The target is a ribosomal L7Ae/L30e/S12e/Gadd45 family protein from Eubacteriales.

Here is its sequence: MDTDTLGPSSVVGFKQVIRGLKSNLFKQVFIALDADKHIKTLIEEEADKKSVDVVYINTKEELGKLCGIEINAAAAALLK

And here is the starting antibody Fv, each chain numbered sequentially: VH: QVQLQESGPGLVKPSETLSLTCTVSGFSVSNNYLHWVRQAPGKGLEWLGVIKVGELIKYNTPFTSRLTISVDTSKNQFSLKLSSVTAADTAVYYCARERFLGLAHWGQGTLVTVSS VL: EIVLTQSPDFQSVTPKEKVTITCRASQSVEMLLHWYQQKPDQSPKLLIKHASDSLSGIPSRFSGSGSGTDFTLTINSLEAEDAATYYCQQSYSRPWTFGQGTKLEIK

Co-folded model of the target and the binder:
């Protein structure tokens, strides 16, 4: 019962976000500013190709909390 | 291929309005944060403002009374007007496109001289 | 408004040497600090975003580090074409601001 989370239309994890971006599934993606550069670059480039909004969250810990999980998250996304 | 190109008069008289247009290609002005930056001769970079159609217009504090940034979506252009200019407004003016919270793409710049 | 102070203002450097440029913010900008290169009579070019993320096509000799208030741009093994003015810029809060610039010349 998380009132401060992205909700059931969200996807968490770098691989899932990349896959969904390539399949044009998302309206918005989230990237932690402290995520690994390689991960950030892959998501940023794909989101740019698909004209998907990118939102930055300060840390992986904060993004994990936004996703309603107890672990860090480098990326997340919202389904269309 | 992303490109931005500034155009407008190179010479403007004091007290008149400086007017510049940025013509872009490779992206739409409708879905982008679009910036103006200037650089007085021999000086550093000064951020002037940003526009995103239907969402945001923000000007740097010293310019709030004199600066207008606008968008023409039908021509894929955005523009700058700076009123009541003085010699202190002599600068190279750049348009730029923001990506990922950085100014990733820049025009080549156009020098505007304010002189009688 | 967030003030960015660069050091040094100017440096004359021998090719192949290491160059370090610093940028200090008047308050935390987290990782939202970017570095630009401007060669004479050219527009600025974004080199590093988010403190340390090199843009595609930027030579590997350029690297950035830091967070919060203290940031560094490093050029390992300077080349002649690196003679330029370098600016830091924050996008943490509007108005966006630039450092005053660091001019590098080749000896």
């Amino acid at each position: 019962m998380d009132t401060d989370t992205l909700g059931p239309s969200s996807v968490v994890g770098f691989k899932q976000v990349i896959r969904g971006l390539k399949s044009n599934l998302f309206k918005q993606v989230f990237i932690a500013l402290d995520a690994d550069k390689h991960i950030k670059t892959l998501i940023e480039e794909e989101a740019d190709k698909k004209s998907v909004d990118v939102v930055y969250i300060n840390t992986k810990e904060e993004l994990g909390k936004l996703c309603g999980i107890e672990i860090n998250a480098a990326a997340a996304a919202l389904l269309k | 291929q992303v490109q931005l190109q500034e155009s407008g008069p190179g010479l403007v008289k004091p007290s008149e309005t400086l007017s510049l247009t940025c013509t872009v290609s490779g992206f739409s002005v409708s879905n982008n944060y679009l910036h103006w930056v200037r650089q007085a001769p021999g000086k550093g970079l000064e951020w002037l403002g940003v526009i995103k159609v239907g969402e945001l217009i923000k000007y740097n504090t010293p310019f709030t009374s004199r600066l207008t940034i606008s968008v023409d979506t039908s021509k894929n252009q955005f523009s700058l007007k700076l009123s009541s200019v003085t010699a202190a407004d002599t600068a190279v003016y750049y348009c730029a496109r923001e990506r990922f919270l950085g100014l990733a793409h820049w025009g080549q710049g156009t020098l505007v001289t304010v002189s009688s | 408004e967030i003030v960015l102070t660069q050091s040094p203002d100017f440096q004359s450097v021998t090719p192949k040497e290491k160059v370090t440029i610093t940028c200090r913010a008047s308050q935390s900008v987290e990782m939202l600090l970017h570095w630009y290169q401007q060669k004479p009579d050219q527009s600025p070019k974004l080199l590093i975003k988010h403190a340390s993320d090199s843009l595609s096509g930027i030579p590997s000799r350029f690297s950035g580090s830091g967070s919060g208030t203290d940031f560094t741009l490093t050029i390992n093994s300077l080349e002649a074409e690196d003679a330029a003015t370098y600016y830091c810029q924050q996008s943490y809060s509007r108005p966006w601001t630039f450092g005053q610039g660091t001019k590098l010349e080749i000896k």

Every structure and every effect on binding here is computed, judged from a model's view of the interface rather than measured.

We begin with L:K49H, where L: marks the light chain, H: the heavy chain, and no prefix the target. The framework residue L:Lys49 forms a salt bridge with Glu44. The mutant is predicted to bind far worse than the starting design, our reference, and cannot be placed reliably on the target. Histidine is shorter and mostly neutral, so it probably cannot keep that bridge.

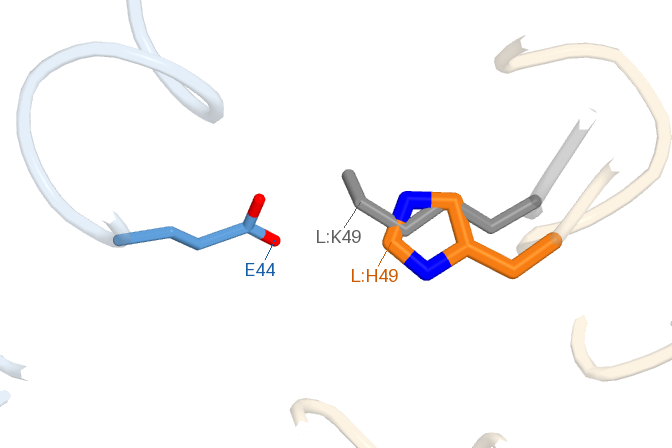
L:K49H beside Glu44, with the old side chain gray, the new one orange and the target blue. In every panel, a dashed line is a polar contact in that particular model; the discussion ignores those that don't recur across predictions.

Round two pairs L:E30Q with L:H50L. In CDR-L1, L:Glu30 rests against Asn58. In CDR-L2, L:His50 touches Leu33, Lys40 and Tyr56, and hydrogen bonds to Lys40. This is a far poorer predicted binder, with an uncertain binding mode. Leucine's inability to make that hydrogen bond may matter, though we cannot separate the two mutations.

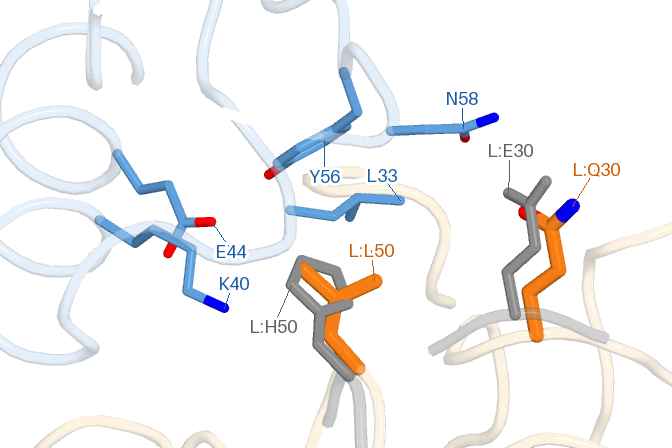
L:H50L and L:E30Q with Leu33, Lys40, Glu44, Tyr56 and Asn58.

Next come H:F100V and L:M31K. H:Phe100, in CDR-H3, lies against Glu44 and Tyr56, while L:Met31, in CDR-L1, covers Leu33 and Asp34. The pair is predicted to bind much worse, and no dependable complex emerges. Shrinking the ring could cost packing, as could putting a charge beside Leu33.

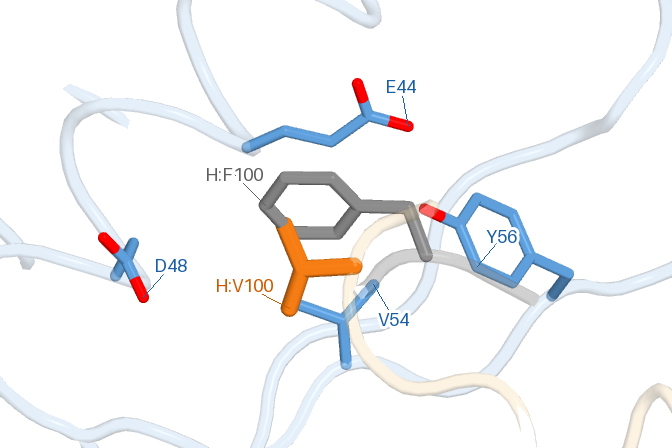
H:F100V with Glu44, Asp48, Val54 and Tyr56.

Round four changes only that ring against Glu44 and Tyr56, with H:F100H. We get a better predicted binder, which becomes the reference. Histidine keeps both contacts and adds a hydrogen bond to Asp48. A polar ring seems to suit a spot where a tyrosine meets acidic side chains.

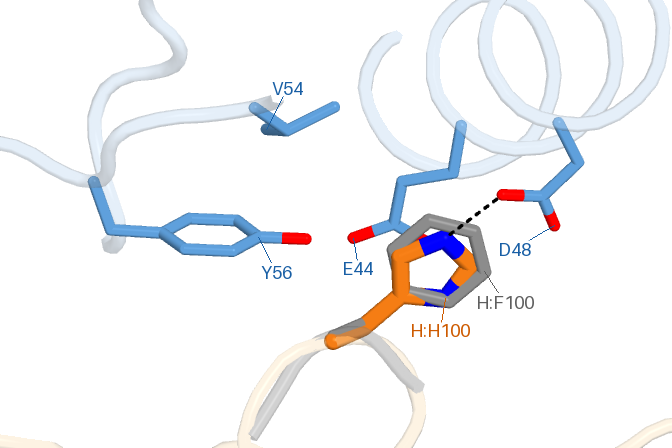
H:F100H with Glu44, Asp48, Val54 and Tyr56.

Round five combines H:L101W and L:D53W. H:Leu101, in CDR-H3, leans on Tyr56. L:Asp53, in CDR-L2, lies against Lys37 and Lys40 and forms a salt bridge with the latter. The variant is predicted to bind far worse, and its position is unresolved. The charge that paired with Lys40 is gone, and either tryptophan may be too bulky.

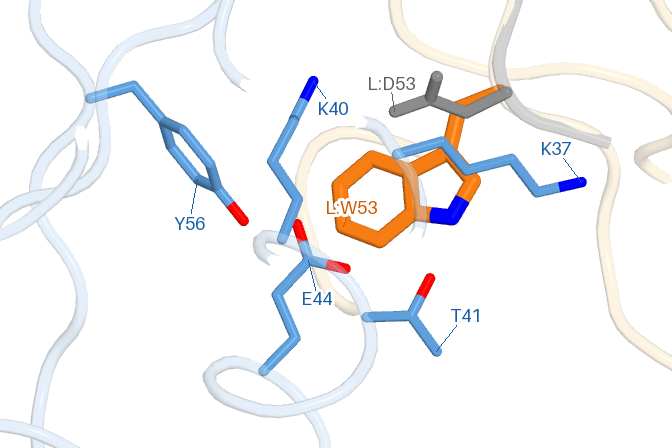
L:D53W laid onto the reference pose, with Lys37, Lys40, Thr41, Glu44 and Tyr56.

Now take H:K52S, L:E30M, L:K49E and L:D53L together. H:Lys52, in CDR-H2, only grazes the target's Asp53, and L:Glu30 touches Asn58. L:Lys49 and L:Asp53 form the bridges to Glu44 and Lys40. The result is a much poorer predicted binder, with no contacts we can trust. A plausible cause is losing both bridges while pointing an acid at Glu44.

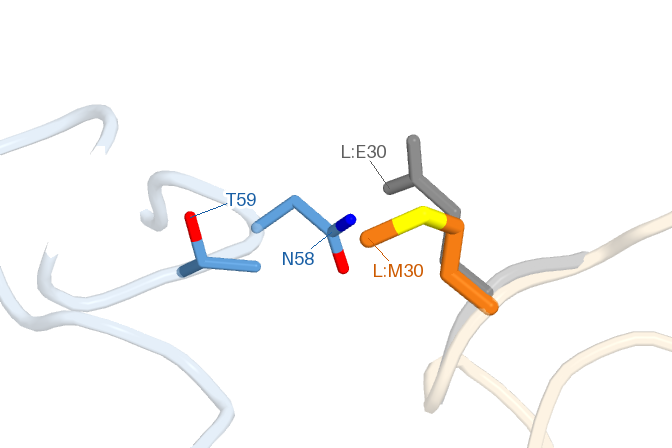
L:E30M laid onto the reference pose, near Asn58 and Thr59.

Round seven brings H:R99G and L:E30L, replacing a CDR-H3 arginine that pairs with Asp48 and the glutamate beside Asn58. This design is predicted to bind far worse, and the model cannot settle where it sits. Glycine gives up the salt bridge and may loosen the loop, though the leucine could contribute too.

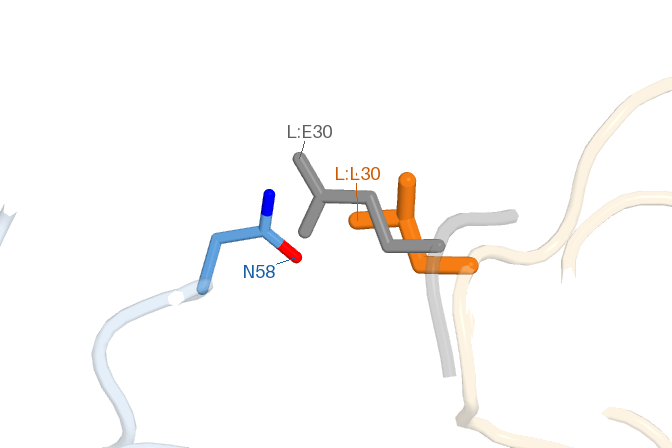
L:E30L beside Asn58.

In round eight, H:H100E replaces the histidine that touches Glu44 and Tyr56 and bonds to Asp48. It gives a far poorer predicted binder, without a reliable placement. The ring is lost, and the new carboxylate is probably repelled by the target's two acids.

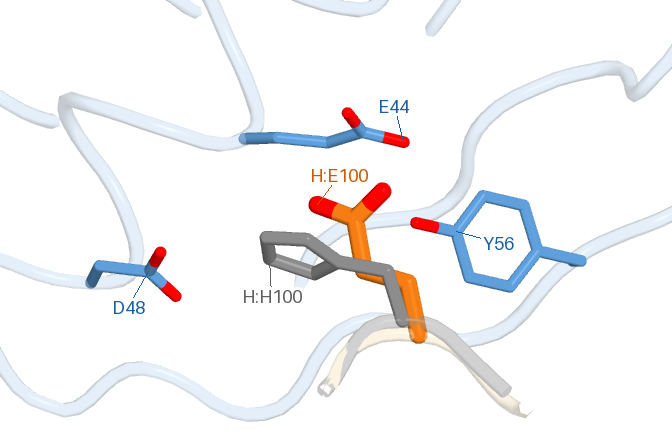
H:H100E laid onto the reference pose, with Glu44, Asp48 and Tyr56.

Round nine makes L:S52K and L:S54T in CDR-L2. L:Ser52 has no consistent partner on the target, and L:Ser54 makes a backbone hydrogen bond to Lys37. Together the mutations are predicted to bind far better, and both join the reference. L:Lys52 now reaches Asp34 and hydrogen bonds to the backbone of Ala35, while L:Thr54 keeps the backbone bond and adds another hydrogen bond to Lys37. These gains apparently outweigh bringing L:Lys52 near the like charge of Lys40, but we cannot say which mutation matters more.

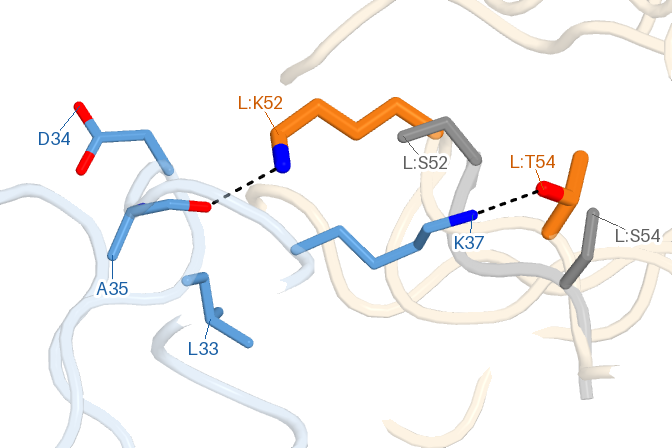
L:S52K and L:S54T with Leu33, Asp34, Ala35 and Lys37.

Round ten is H:R99Y alone, at the arginine that bridges to Asp48. The mutant is predicted to bind worse. Tyrosine merely brushes Glu44, Glu45 and Asp48. Next door, H:His100 gains hydrogen bonds to Tyr56 and the Glu44 backbone, but these do not seem to replace a positive charge facing this acidic stretch of helix.

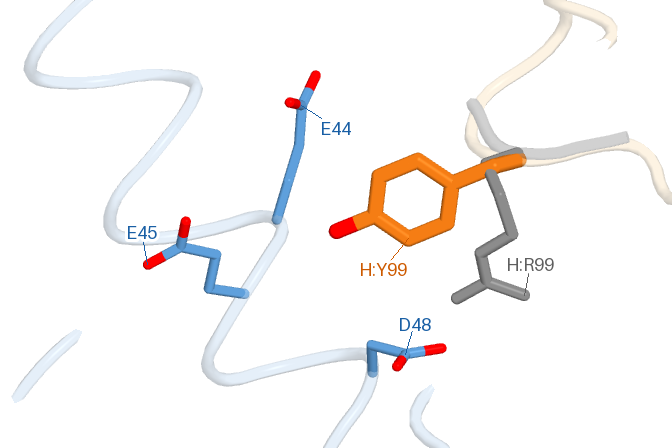
H:R99Y with Glu44, Glu45 and Asp48.

Round eleven combines H:R99A, H:L101N, L:H50F and L:D53S. The two heavy-chain residues meet Asp48 and Tyr56, respectively. L:His50 and L:Asp53 both bond to Lys40, and between them touch Leu33, Lys37 and Tyr56. We get a far poorer predicted binder whose orientation is unclear. Two salt bridges, a hydrogen-bonding ring and a hydrophobic contact are altered at once, and any could be responsible.

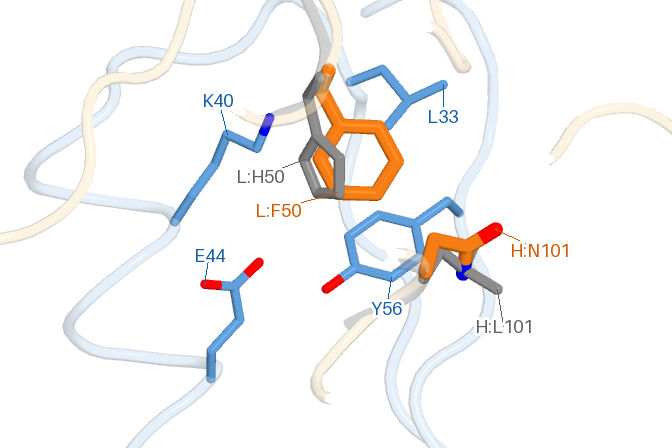
L:H50F and H:L101N laid onto the reference pose, with Leu33, Lys40, Glu44 and Tyr56.

In round twelve, L:E30H swaps the glutamate resting against Asn58. It is predicted to bind about as well as the reference, so it is not carried forward. Histidine keeps the contact and adds a hydrogen bond to Asn58. That bond seems worth little here, perhaps because water can serve the asparagine equally well.

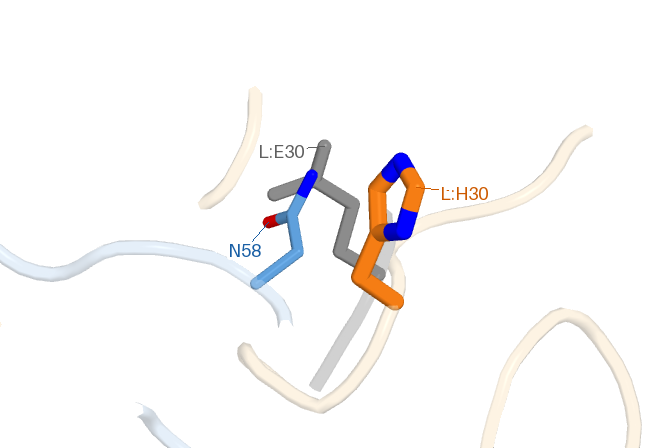
L:E30H beside Asn58.

Round thirteen makes L:K49L, L:H50W, L:K52M and L:D53Q. The old side chains bond, in that order, to Glu44, Lys40, the Ala35 backbone and Lys40 again. This combination is predicted to bind much worse, and its modelled complex is too uncertain to read. Stripping so much charge and hydrogen bonding from around CDR-L2 is a likely reason.

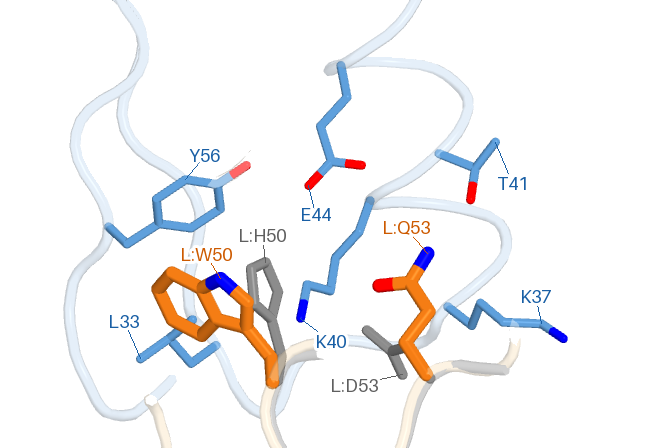
L:H50W and L:D53Q laid onto the reference pose, with Leu33, Lys37, Lys40, Glu44 and Tyr56.

Round fourteen joins L:E30H, beside Asn58, with H:Y33N in CDR-H1, H:G102A in CDR-H3 and L:Y92N in CDR-L3. Those other three positions make no lasting contact with the target. The result is a better predicted binder, and all four mutations enter the reference. L:His30 again touches and hydrogen bonds to Asn58, while the others still lack steady partners. Since L:E30H alone made little difference, the contacts do not explain the gain. An indirect effect on loop shape is possible.

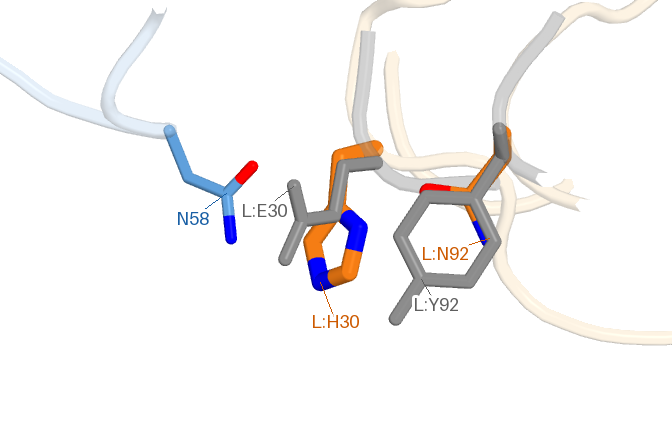
L:E30H and L:Y92N, shown with Asn58.

Round fifteen restores four starting residues through H:H100F, L:H30E, L:K52S and L:T54S. The outgoing residues hydrogen bond to Asp48, Asn58, Ala35 and Lys37, respectively. This variant is predicted to bind far worse. H:Phe100 still touches Glu44, Asp48 and Tyr56, and L:Glu30 touches Asn58, but neither keeps the hydrogen bond. L:Ser52 just skims Lys37, and L:Ser54 has no stable contact. Nearby, L:His50 loses its packing against Lys40, and L:Asp53 comes close to the like charge of Glu44. As a group, these polar contacts appear to keep the interface aligned.

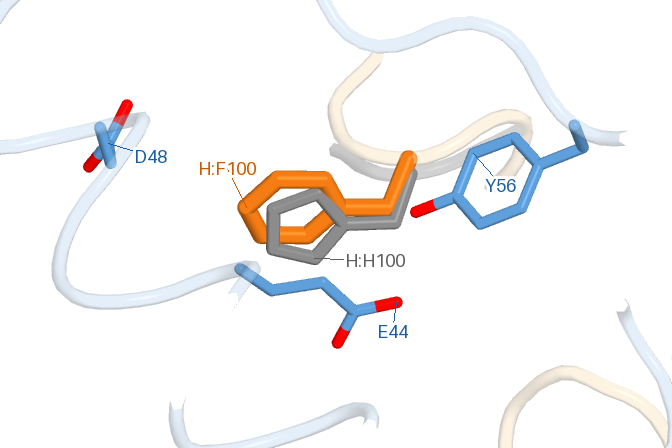
H:H100F with Glu44, Asp48 and Tyr56.

Round sixteen is H:L101Y, at the leucine that leans on Tyr56. It makes a poorer predicted binder, so the reference stands. Tyrosine also lies against Tyr56, so the contacts offer no clear explanation. The larger, more polar ring may simply fit less well.

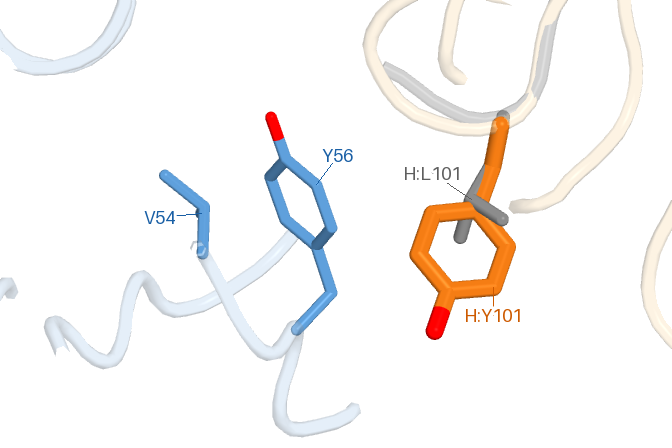
H:L101Y with Val54 and Tyr56.

The best design overall is therefore the one from round fourteen, which is predicted to bind far better than the start and has a confidently modelled interface. It carries H:Y33N, H:F100H, H:G102A, L:E30H, L:S52K, L:S54T and L:Y92N.

Here is its sequence: VH: QVQLQESGPGLVKPSETLSLTCTVSGFSVSNNNLHWVRQAPGKGLEWLGVIKVGELIKYNTPFTSRLTISVDTSKNQFSLKLSSVTAADTAVYYCARERHLALAHWGQGTLVTVSS VL: EIVLTQSPDFQSVTPKEKVTITCRASQSVHMLLHWYQQKPDQSPKLLIKHAKDTLSGIPSRFSGSGSGTDFTLTINSLEAEDAATYYCQQSNSRPWTFGQGTKLEIK

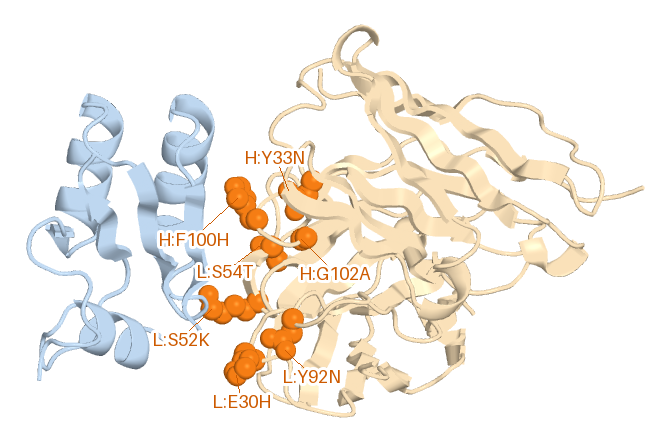
The whole final complex, with the target pale blue, the binder pale orange and the side chains that differ from the start as orange spheres.

So what does this target want? Along its helix, the predictions favor matched charges: H:Arg99 for Asp48, L:Lys49 for Glu44 and L:Asp53 for Lys40. They favor rings that can also hydrogen bond, with H:His100 reaching Asp48 and L:His50 reaching Lys40, and an aliphatic H:Leu101 against Tyr56. The case for L:His50 and L:Asp53 is less direct, because they change only alongside other residues.

From Leu33 to Lys37, the predictions favor the long, positive L:Lys52 together with the hydrogen-bonding L:Thr54, while the hydrophobic L:Met31 and L:Leu32 cover Leu33. Beside Asn58, histidine and glutamate do about equally well when that is the only change.

The predictions argue against giving up the salt bridges, placing an acid next to Glu44 and Asp48, and swapping H:Leu101 for a bulkier aromatic. Combinations that trade the polar side chains of CDR-L2 for hydrophobic ones are also consistently predicted to bind far worse.